A loop tyrosine, together with a nearby leucine and two valines, marked the binding site on the target, a ubiquitin-like domain-containing protein from Glomeromycetes. The binder was a nanobody, and residues were numbered sequentially along each chain, without an antibody numbering scheme. All structures and shifts in binding came from computation, and none from experiment.

Target sequence: MANITLKCLIIPSGQFNGLSQNNLTLIITLPRNGAVTTLQTAIQNQLGPPYNNIPLDIRQVYYPGSVDEKRMQPQALISAYFEGDPPTDLYHVVASPIPPPSY

Starting nanobody: EVQLVESGGGLVQPGGSLRLSCAASGYTSSILAMGWYRQAPGKGREFVAAIYFGGITDYADSVKGRFTISRDNSKNTVYLQMNSLRAEDTAVYYCAASTTVDFAYAYWGQGTQVTVSS

Predicted complex (target, then binder):
């Protein structure tokens, strides 16, 4: 119902090592009752081709501040991880590419 | 500012193992990533492995499956466990750290020599 605005830090590992260093911070606004998969899609859309179909590992953080991180489960609601509006001066999530299966 | 000190290098036979350590001091709470680069004589410096804030790791293809990067936050120390070493792993290994969200590595250690030879 209500929206949440999340500041996302993109980890330039693996398939993201071609991203410009200027493009590693994303601001995402979406419904707080949306699933984490909705957050993944929003991040992918903002990154755009060729990065927009790369599966993401998304973790809750509070940077700068806590060093603890918490993996966000894809089917969980965003509101399960964030009580209220997070501070705008912190990063709230980090996203990294999930590597393709190796053979 | 951040200071980095590597240790753990040495001479090892092919197939052997070494563990490198990188101890960070100074403004360590600002570190977003720590990584290992290496430079063989006459070659450019190449990426080996990195560990990012949040625990996310990355490896050069040439070391995947053989090297493992890890971090001990209570000691502000990053480790590189190197197994199944080969002659081509011979290099000076440098620890590096980034404190900015563009992940530019501004802080470097002095390096530790790893030599893999019979």
């Amino acid at each position: 119902m209500a929206n949440i605005t999340l500041k996302c830090l993109i980890i330039p590992s693996g398939q993201f090592n071609g991203l410009s260093q200027n493009n590693l911070t994303l601001i995402i606004t979406l419904p707080r009752n949306g699933a984490v998969t909705t957050l993944q899609t929003a991040i992918q859309n903002q990154l755009g081709p060729p990065y927009n179909n790369i599966p993401l590992d998304i973790r809750q953080v509070y940077y700068p501040g806590s060093v603890d991180e918490k993996r966000m489960q894809p089917q969980a609601l965003i509101s399960a991880y964030f009580e209220g509006d997070p501070p705008t001066d912190l990063y709230h999530v980090v996203a990294s590419p999930i590597p393709p299966p190796s053979y | 500012e951040v200071q980095l000190v590597e240790s753990g290098g040495g001479l090892v036979q092919p197939g052997g193992s070494l563990r490198l350590s990188c101890a960070a001091s100074g403004y360590t709470s600002s570190i977003l990533a720590m990584g290992w680069y290496r430079q063989a004589p006459g070659k450019g410096r190449e990426f080996v492995a990195a560990i990012y804030f949040g625990g996310i790791t990355d490896y050069a293809d040439s070391v995947k499956g053989r090297f493992t990067i890890s971090r001990d936050n209570s000691k502000n120390t990053v480790y590189l466990q190197m197994n199944s070493l080969r002659a081509e792993d011979t290099a000076v290994y440098y620890c590096a750290a980034s404190t900015t969200v563009d992940f530019a590595y501004a802080y470097w250690g002095q390096g530790t020599q790893v030599t893999v030879s019979s």

At the outset, CDR1 met that tyrosine, the target's Tyr63. CDR2 stretched from the target's Val61 and Val94 to its Ile11–Gly14 loop, while CDR3 covered target Leu9, Gln21 and Leu24. Each mutant was compared with the parent sequence, meaning the best design up to that point.

D58S gave a predicted loss of binding. In CDR2, Asp58 had rested against the target's Ser13 and hydrogen-bonded to the backbone of Gly14. The mutant could not be placed reliably on the target, but serine was plausibly too short to make the same bond.

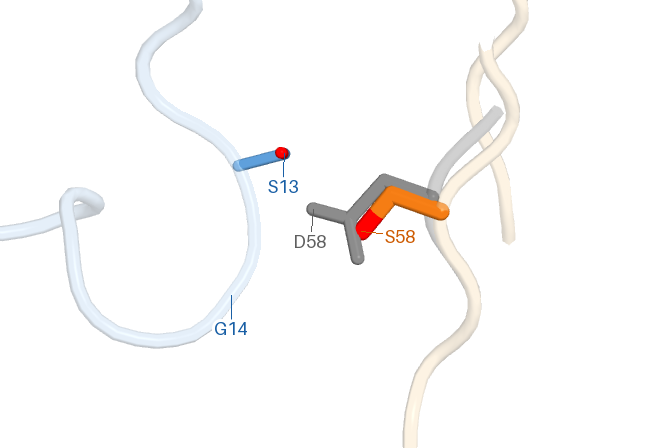
D58S beside target Ser13 and Gly14, with the old side chain in gray, the new one in orange and target residues in blue. In every panel, a dashed line is a polar contact in that particular model; the text counts only contacts that most of the models share.

S30F/F103W was predicted to impair binding severely. The backbone of binder Ser30 had bonded to target Tyr63, and binder Phe103 had sat among the target's Leu9, Ile11, Pro12 and Leu24. Tryptophan may have been too large for that hydrophobic patch, though no dependable structure emerged and either mutation could have been responsible.

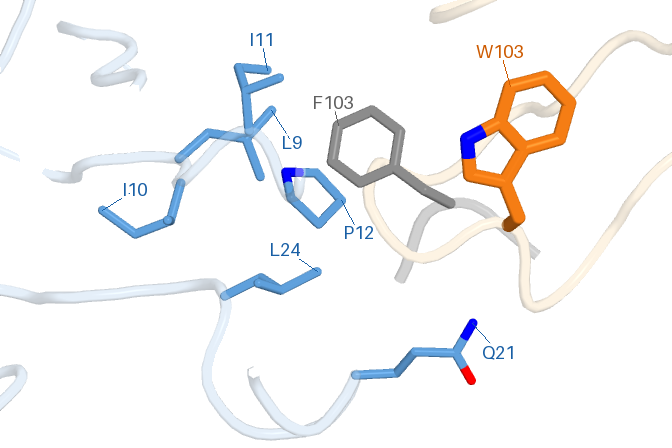
F103W, overlaid on the parent's pose, among target Leu9, Ile11, Pro12 and Leu24.

F53Y/V101P brought a predicted gain and became the parent sequence. Binder Tyr53 kept the phenylalanine's contacts with target Leu9 and Val61 but gave up Tyr63 and Val94. In CDR3, where valine had touched target Leu9 and Tyr91, proline met Asn23 and formed a main-chain hydrogen bond with Leu24. Elsewhere, binder Arg71 gained a salt bridge to target Glu69, binder Leu32 moved from target Tyr63 to Tyr91, and binder Phe103 left target Ile11. Proline may have favored a different loop shape, but the two mutations' contributions could not be separated.

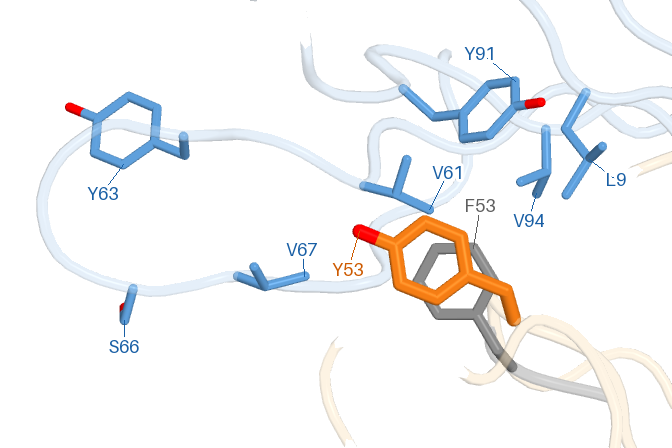
F53Y with target Leu9, Val61, Tyr63 and Val94.

With D58L/P101F came a large predicted loss. Leucine removed the binder's carboxylate beside target Ser13, and phenylalanine replaced the compact proline next to target Asn23 and Leu24. No convincing complex was found, so lost polarity and added bulk remained only candidate causes.

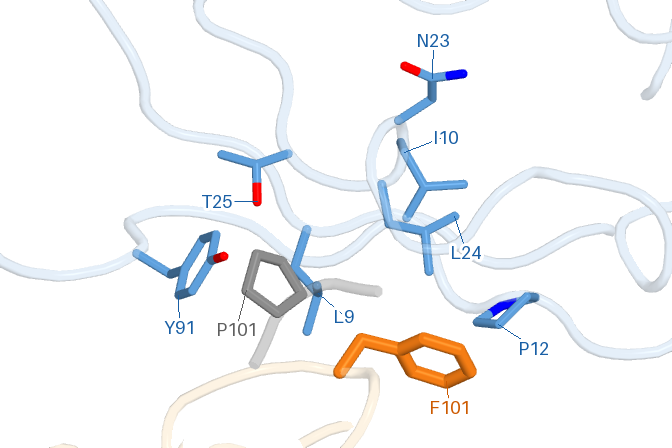
P101F near target Leu9, Asn23, Leu24 and Tyr91.

Y52E/G54D was predicted to be very harmful. The ring of binder Tyr52 had lain on the target's Ile11 and Pro12, and the backbone of binder Gly54 had bonded to target Arg59. The new arrangement was uncertain, but one carboxylate probably faced nonpolar surface, while the other may have been repelled by target Glu69.

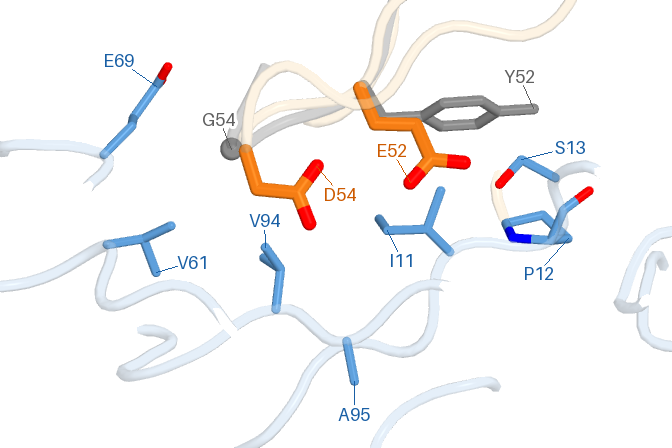
Y52E/G54D, superposed on the parent's pose, with target Ile11, Pro12, Glu69 and Val94.

D102K was predicted to impair binding. Binder Asp102 had leaned on target Gln21 and bonded to it through the backbone. Lysine kept similar contacts, reached target Pro12 and hydrogen-bonded to the backbones of Asn17 and Leu19, but binder Pro101 lost its bond to target Leu24. The added contacts did not explain the result; perhaps they failed to repay that lost bond and the cost of ordering a flexible side chain.

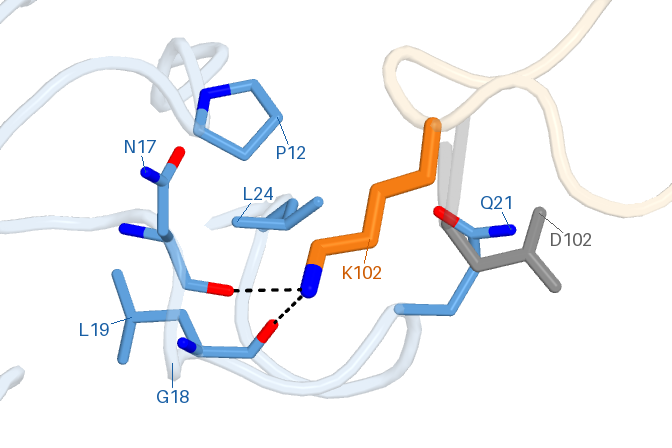
D102K near target Pro12, Asn17, Leu19 and Gln21, with the parent laid onto the mutant's pose.

Y52H/D102R led to a steep predicted loss. Histidine offered target Ile11 and Pro12 a smaller, more polar ring than tyrosine, while arginine reversed the binder's charge beside target Gln21, as lysine had. Either could have hurt, and the model was too uncertain to show new contacts.

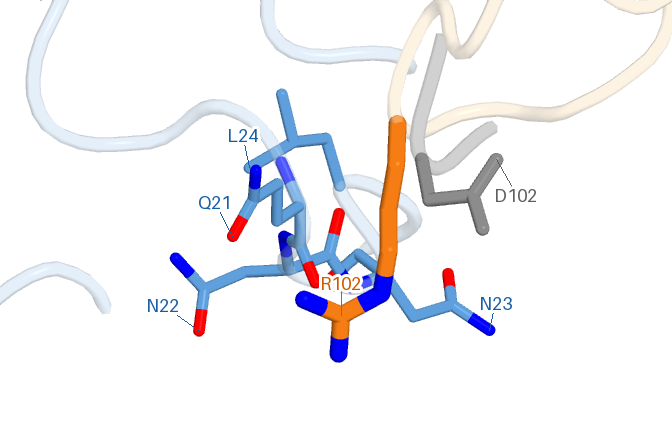
D102R, placed on the parent's pose, beside target Gln21 through Leu24.

Y52R alone was predicted to be strongly harmful. Although it yielded no trustworthy binding geometry, this mutant isolated binder position 52. The likely reading was that the target's Ile11 and Pro12 suited a flat aromatic face much better than a flexible, charged chain.

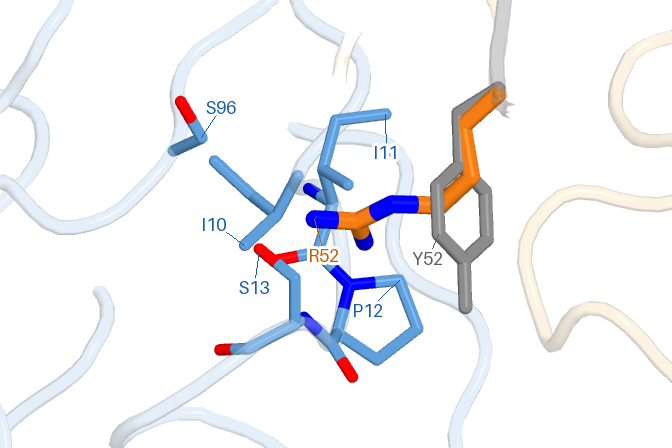
Y52R, overlaid on the parent's pose, against target Ile11, Pro12 and Ser13.

For P101D/D102E, the prediction was a large loss. The parent's proline and aspartate had both made main-chain hydrogen bonds, to target Leu24 and Gln21 respectively. The mutant's contacts could not be established, but removing the proline ring and setting two acids side by side may have unsettled this part of CDR3.

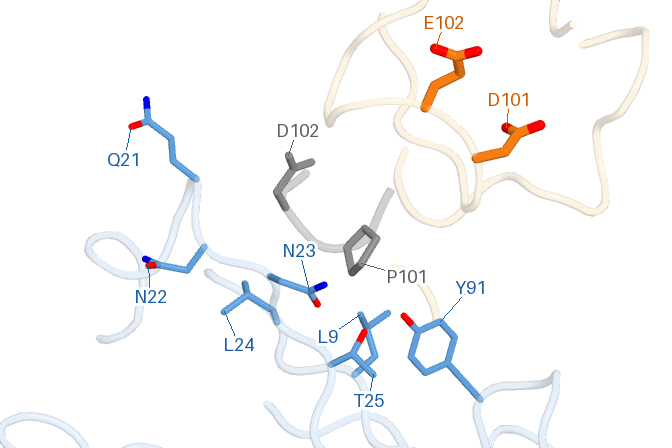
P101D/D102E, superposed on the parent's pose, near target Gln21, Asn23 and Leu24.

Y52I/D102H was predicted to weaken binding greatly. Isoleucine kept a hydrophobic group for target Ile11 and Pro12 but lacked tyrosine's flat ring, and histidine replaced the binder's acid beside target Gln21. Hydrophobicity alone may have been insufficient at position 52, though the second mutation and an unresolved pose left that open.

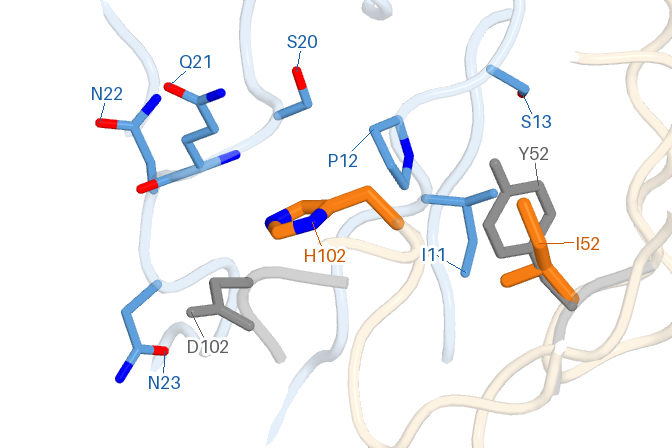
Y52I/D102H, placed on the parent's pose, with target Ile11, Pro12 and Gln21.

Y53I/G54F was predicted to improve binding, and both mutations entered the parent sequence. Binder Gly54 had offered only a backbone bond to target Arg59, whereas phenylalanine spread across the target's Val61, Tyr63, Glu69 and Val94. Binder Ile53 touched target Tyr63 in place of Leu9 and Val61. The new ring probably covered surface that glycine could not, perhaps helped by a smaller neighbor.

The rest of the interface adjusted too. Binder Leu32 returned from target Tyr91 to Tyr63, binder Asp58 regained its bond to target Gly14, and binder Pro101 met target Tyr91. The salt bridge to target Glu69 and the main-chain bond to target Leu24 disappeared.

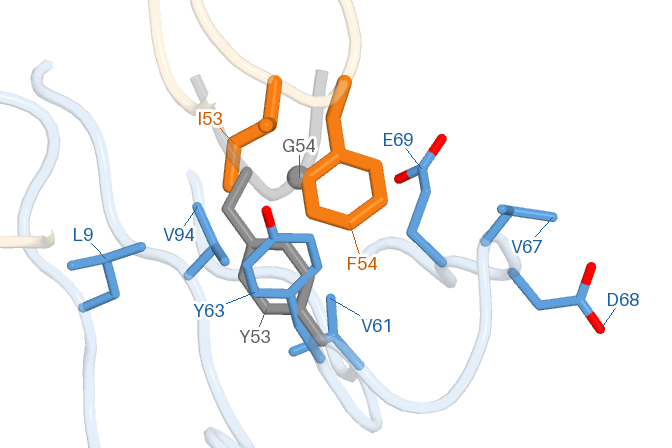
Y53I/G54F among target Leu9, Val61, Tyr63, Glu69 and Val94.

F54L/P101V produced a predicted loss. Binder Leu54 kept target Glu69 and Val94 and touched Arg59, but no longer reached Val61 or Tyr63, and binder Ile53 also lost that tyrosine. Binder Val101 added target Leu9 to the Tyr91 contact. Thinner coverage around target Tyr63 seemed a likely cause, although losing proline could have contributed.

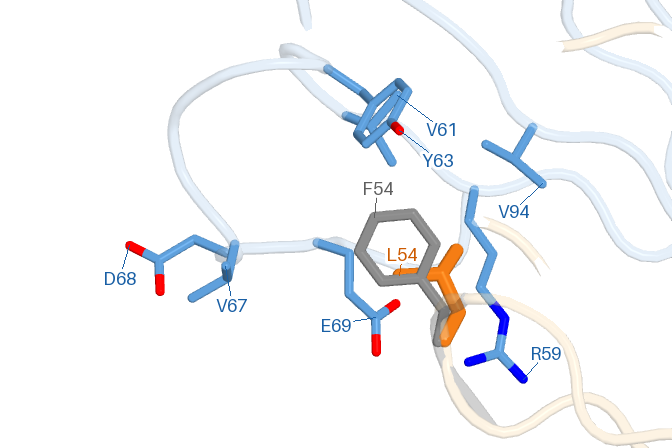
F54L with target Arg59, Val61, Tyr63, Glu69 and Val94.

A large predicted loss followed F54W/D102H. Tryptophan retained the phenylalanine's packing partners and added target Leu9 and Ile11. Histidine extended beyond target Gln21 to Pro12, Leu24 and the backbone of Leu19. Meanwhile, binder Tyr52 lost target Pro12, and binder Phe103 lost target Leu9 and Ile11. The larger side chains may have won their contacts by displacing rings that were already well seated.

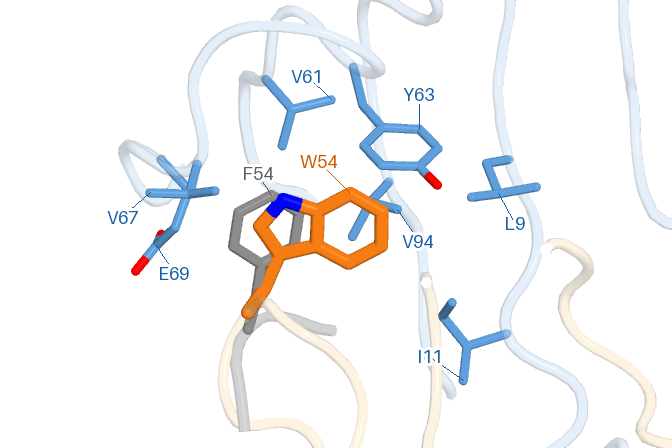
F54W among target Leu9, Ile11, Val61, Tyr63 and Val94.

D58E/D102Y was predicted to be highly damaging. Glutamate preserved the charge of binder Asp58, but its extra length may have spoiled the bond to target Gly14, and tyrosine put a bulky ring beside target Gln21. Without a credible model of the complex, neither explanation could be checked.

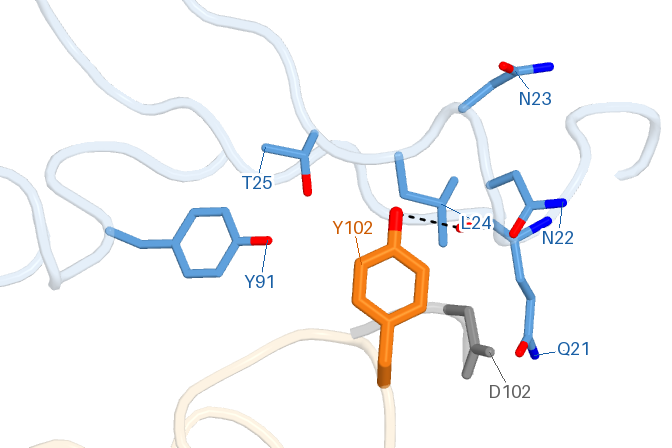
D102Y near target Gln21, Asn23, Leu24 and Tyr91.

I53F/D102Q also gave a heavy predicted loss. Binder Ile53 had touched target Tyr63 and binder Asp102 had touched target Gln21, but their replacements could not be located with confidence. Phenylalanine had fitted at position 53 beside glycine in the starting nanobody, so crowding by binder Phe54 was one possibility, and removal of the charge at 102 another.

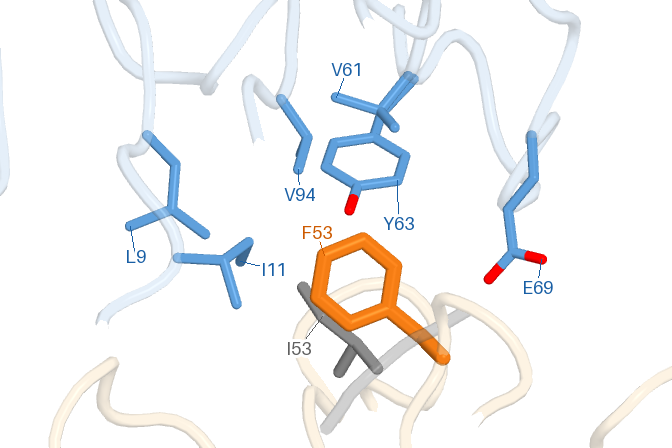
I53F with target Leu9, Val61, Tyr63 and Val94.

I53H/D58L was predicted to impair binding sharply. Histidine brought a polar ring to the binder's nonpolar contact with target Tyr63, and a leucine side chain could not hydrogen-bond to target Gly14. The binding mode was left undefined, though the result agreed with the other losses seen when binder Asp58 was replaced.

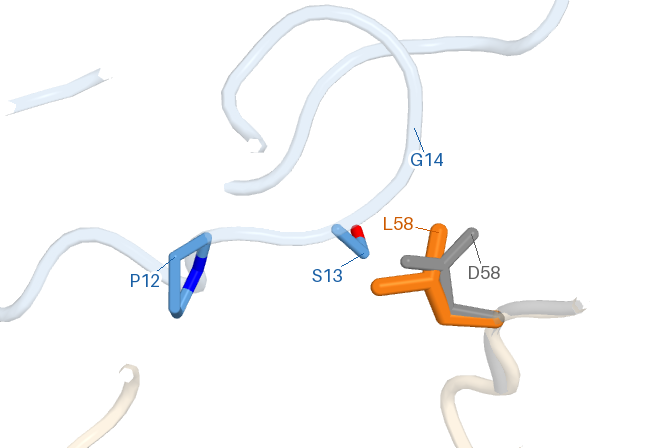
D58L, overlaid on the parent's pose, beside target Pro12, Ser13 and Gly14.

L32W was predicted to be helpful and was carried into the parent sequence. In CDR1, leucine had reached only target Tyr63, whereas tryptophan spanned Leu9, Tyr63 and Tyr91. Binder Phe54 also picked up target Val67. Leucine had alternated between the two target tyrosines in earlier parents, and the gain probably arose because the broad indole could engage both at once.

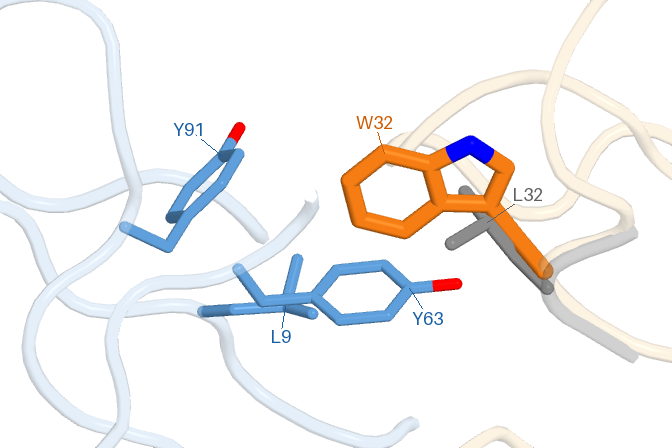
L32W against target Leu9, Tyr63 and Tyr91.

F54V resulted in a predicted loss. Valine kept the backbone bond to target Arg59 and lay against Arg59 and Glu69, but gave up Val61, Tyr63, Val67 and Val94. Binder Ile56 lost target Arg59, and a new backbone bond from binder Ile31 to target Tyr63 did not compensate. This single mutation supported the idea that the phenyl ring mattered for its reach across the hydrophobic patch.

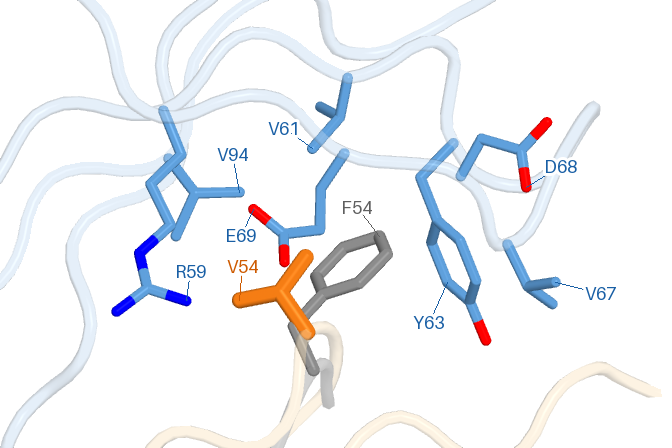
F54V with target Arg59, Val61, Tyr63, Val67, Glu69 and Val94.

The best design overall carried L32W/F53I/G54F/V101P relative to the start. It was predicted to bind far better than the starting nanobody, and its interface was modelled with confidence.

Final nanobody: EVQLVESGGGLVQPGGSLRLSCAASGYTSSIWAMGWYRQAPGKGREFVAAIYIFGITDYADSVKGRFTISRDNSKNTVYLQMNSLRAEDTAVYYCAASTTPDFAYAYWGQGTQVTVSS

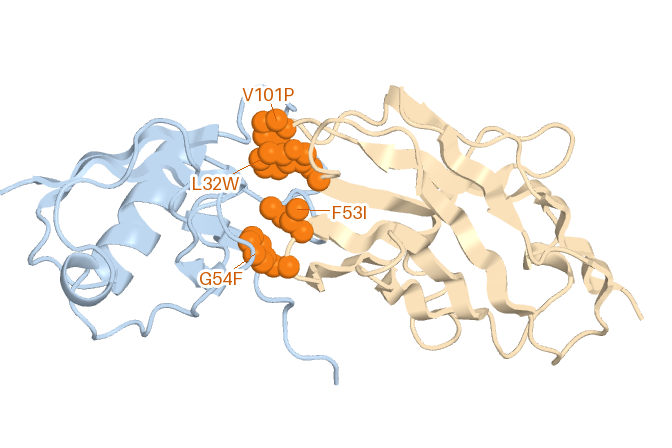
The final complex, with the target in pale blue, the binder in pale orange and side chains that differ from the start as orange spheres.

The predictions favored a binder that covered this target's hydrophobic surface with aromatic rings of fitting size. Binder Trp32 bridged target Leu9, Tyr63 and Tyr91, and binder Phe54 covered target Val61, Tyr63, Val67 and Val94. The binder's Tyr52 and Phe103 shared target Ile11 and Pro12. Its Ile53 and Pro101 supplied compact contacts to the two target tyrosines, though neither was tested alone. At the polar margins, the favored residues were short acids: binder Asp58 at the backbone of target Gly14, and binder Asp102 beside target Gln21. Every mutant that replaced either aspartate or Tyr52 was predicted to bind less well, although most carried a second mutation.

The clearest things to avoid in the binder were a charged residue at 52, a smaller aliphatic residue in place of Phe54, loss of the carboxylate at 58 and a positive charge at 102. Tryptophan at 54 or 103 was also disfavored, but only in paired mutations. Extra contacts did not by themselves bring a predicted gain, and added bulk seemed to help most when it left the neighboring rings in place.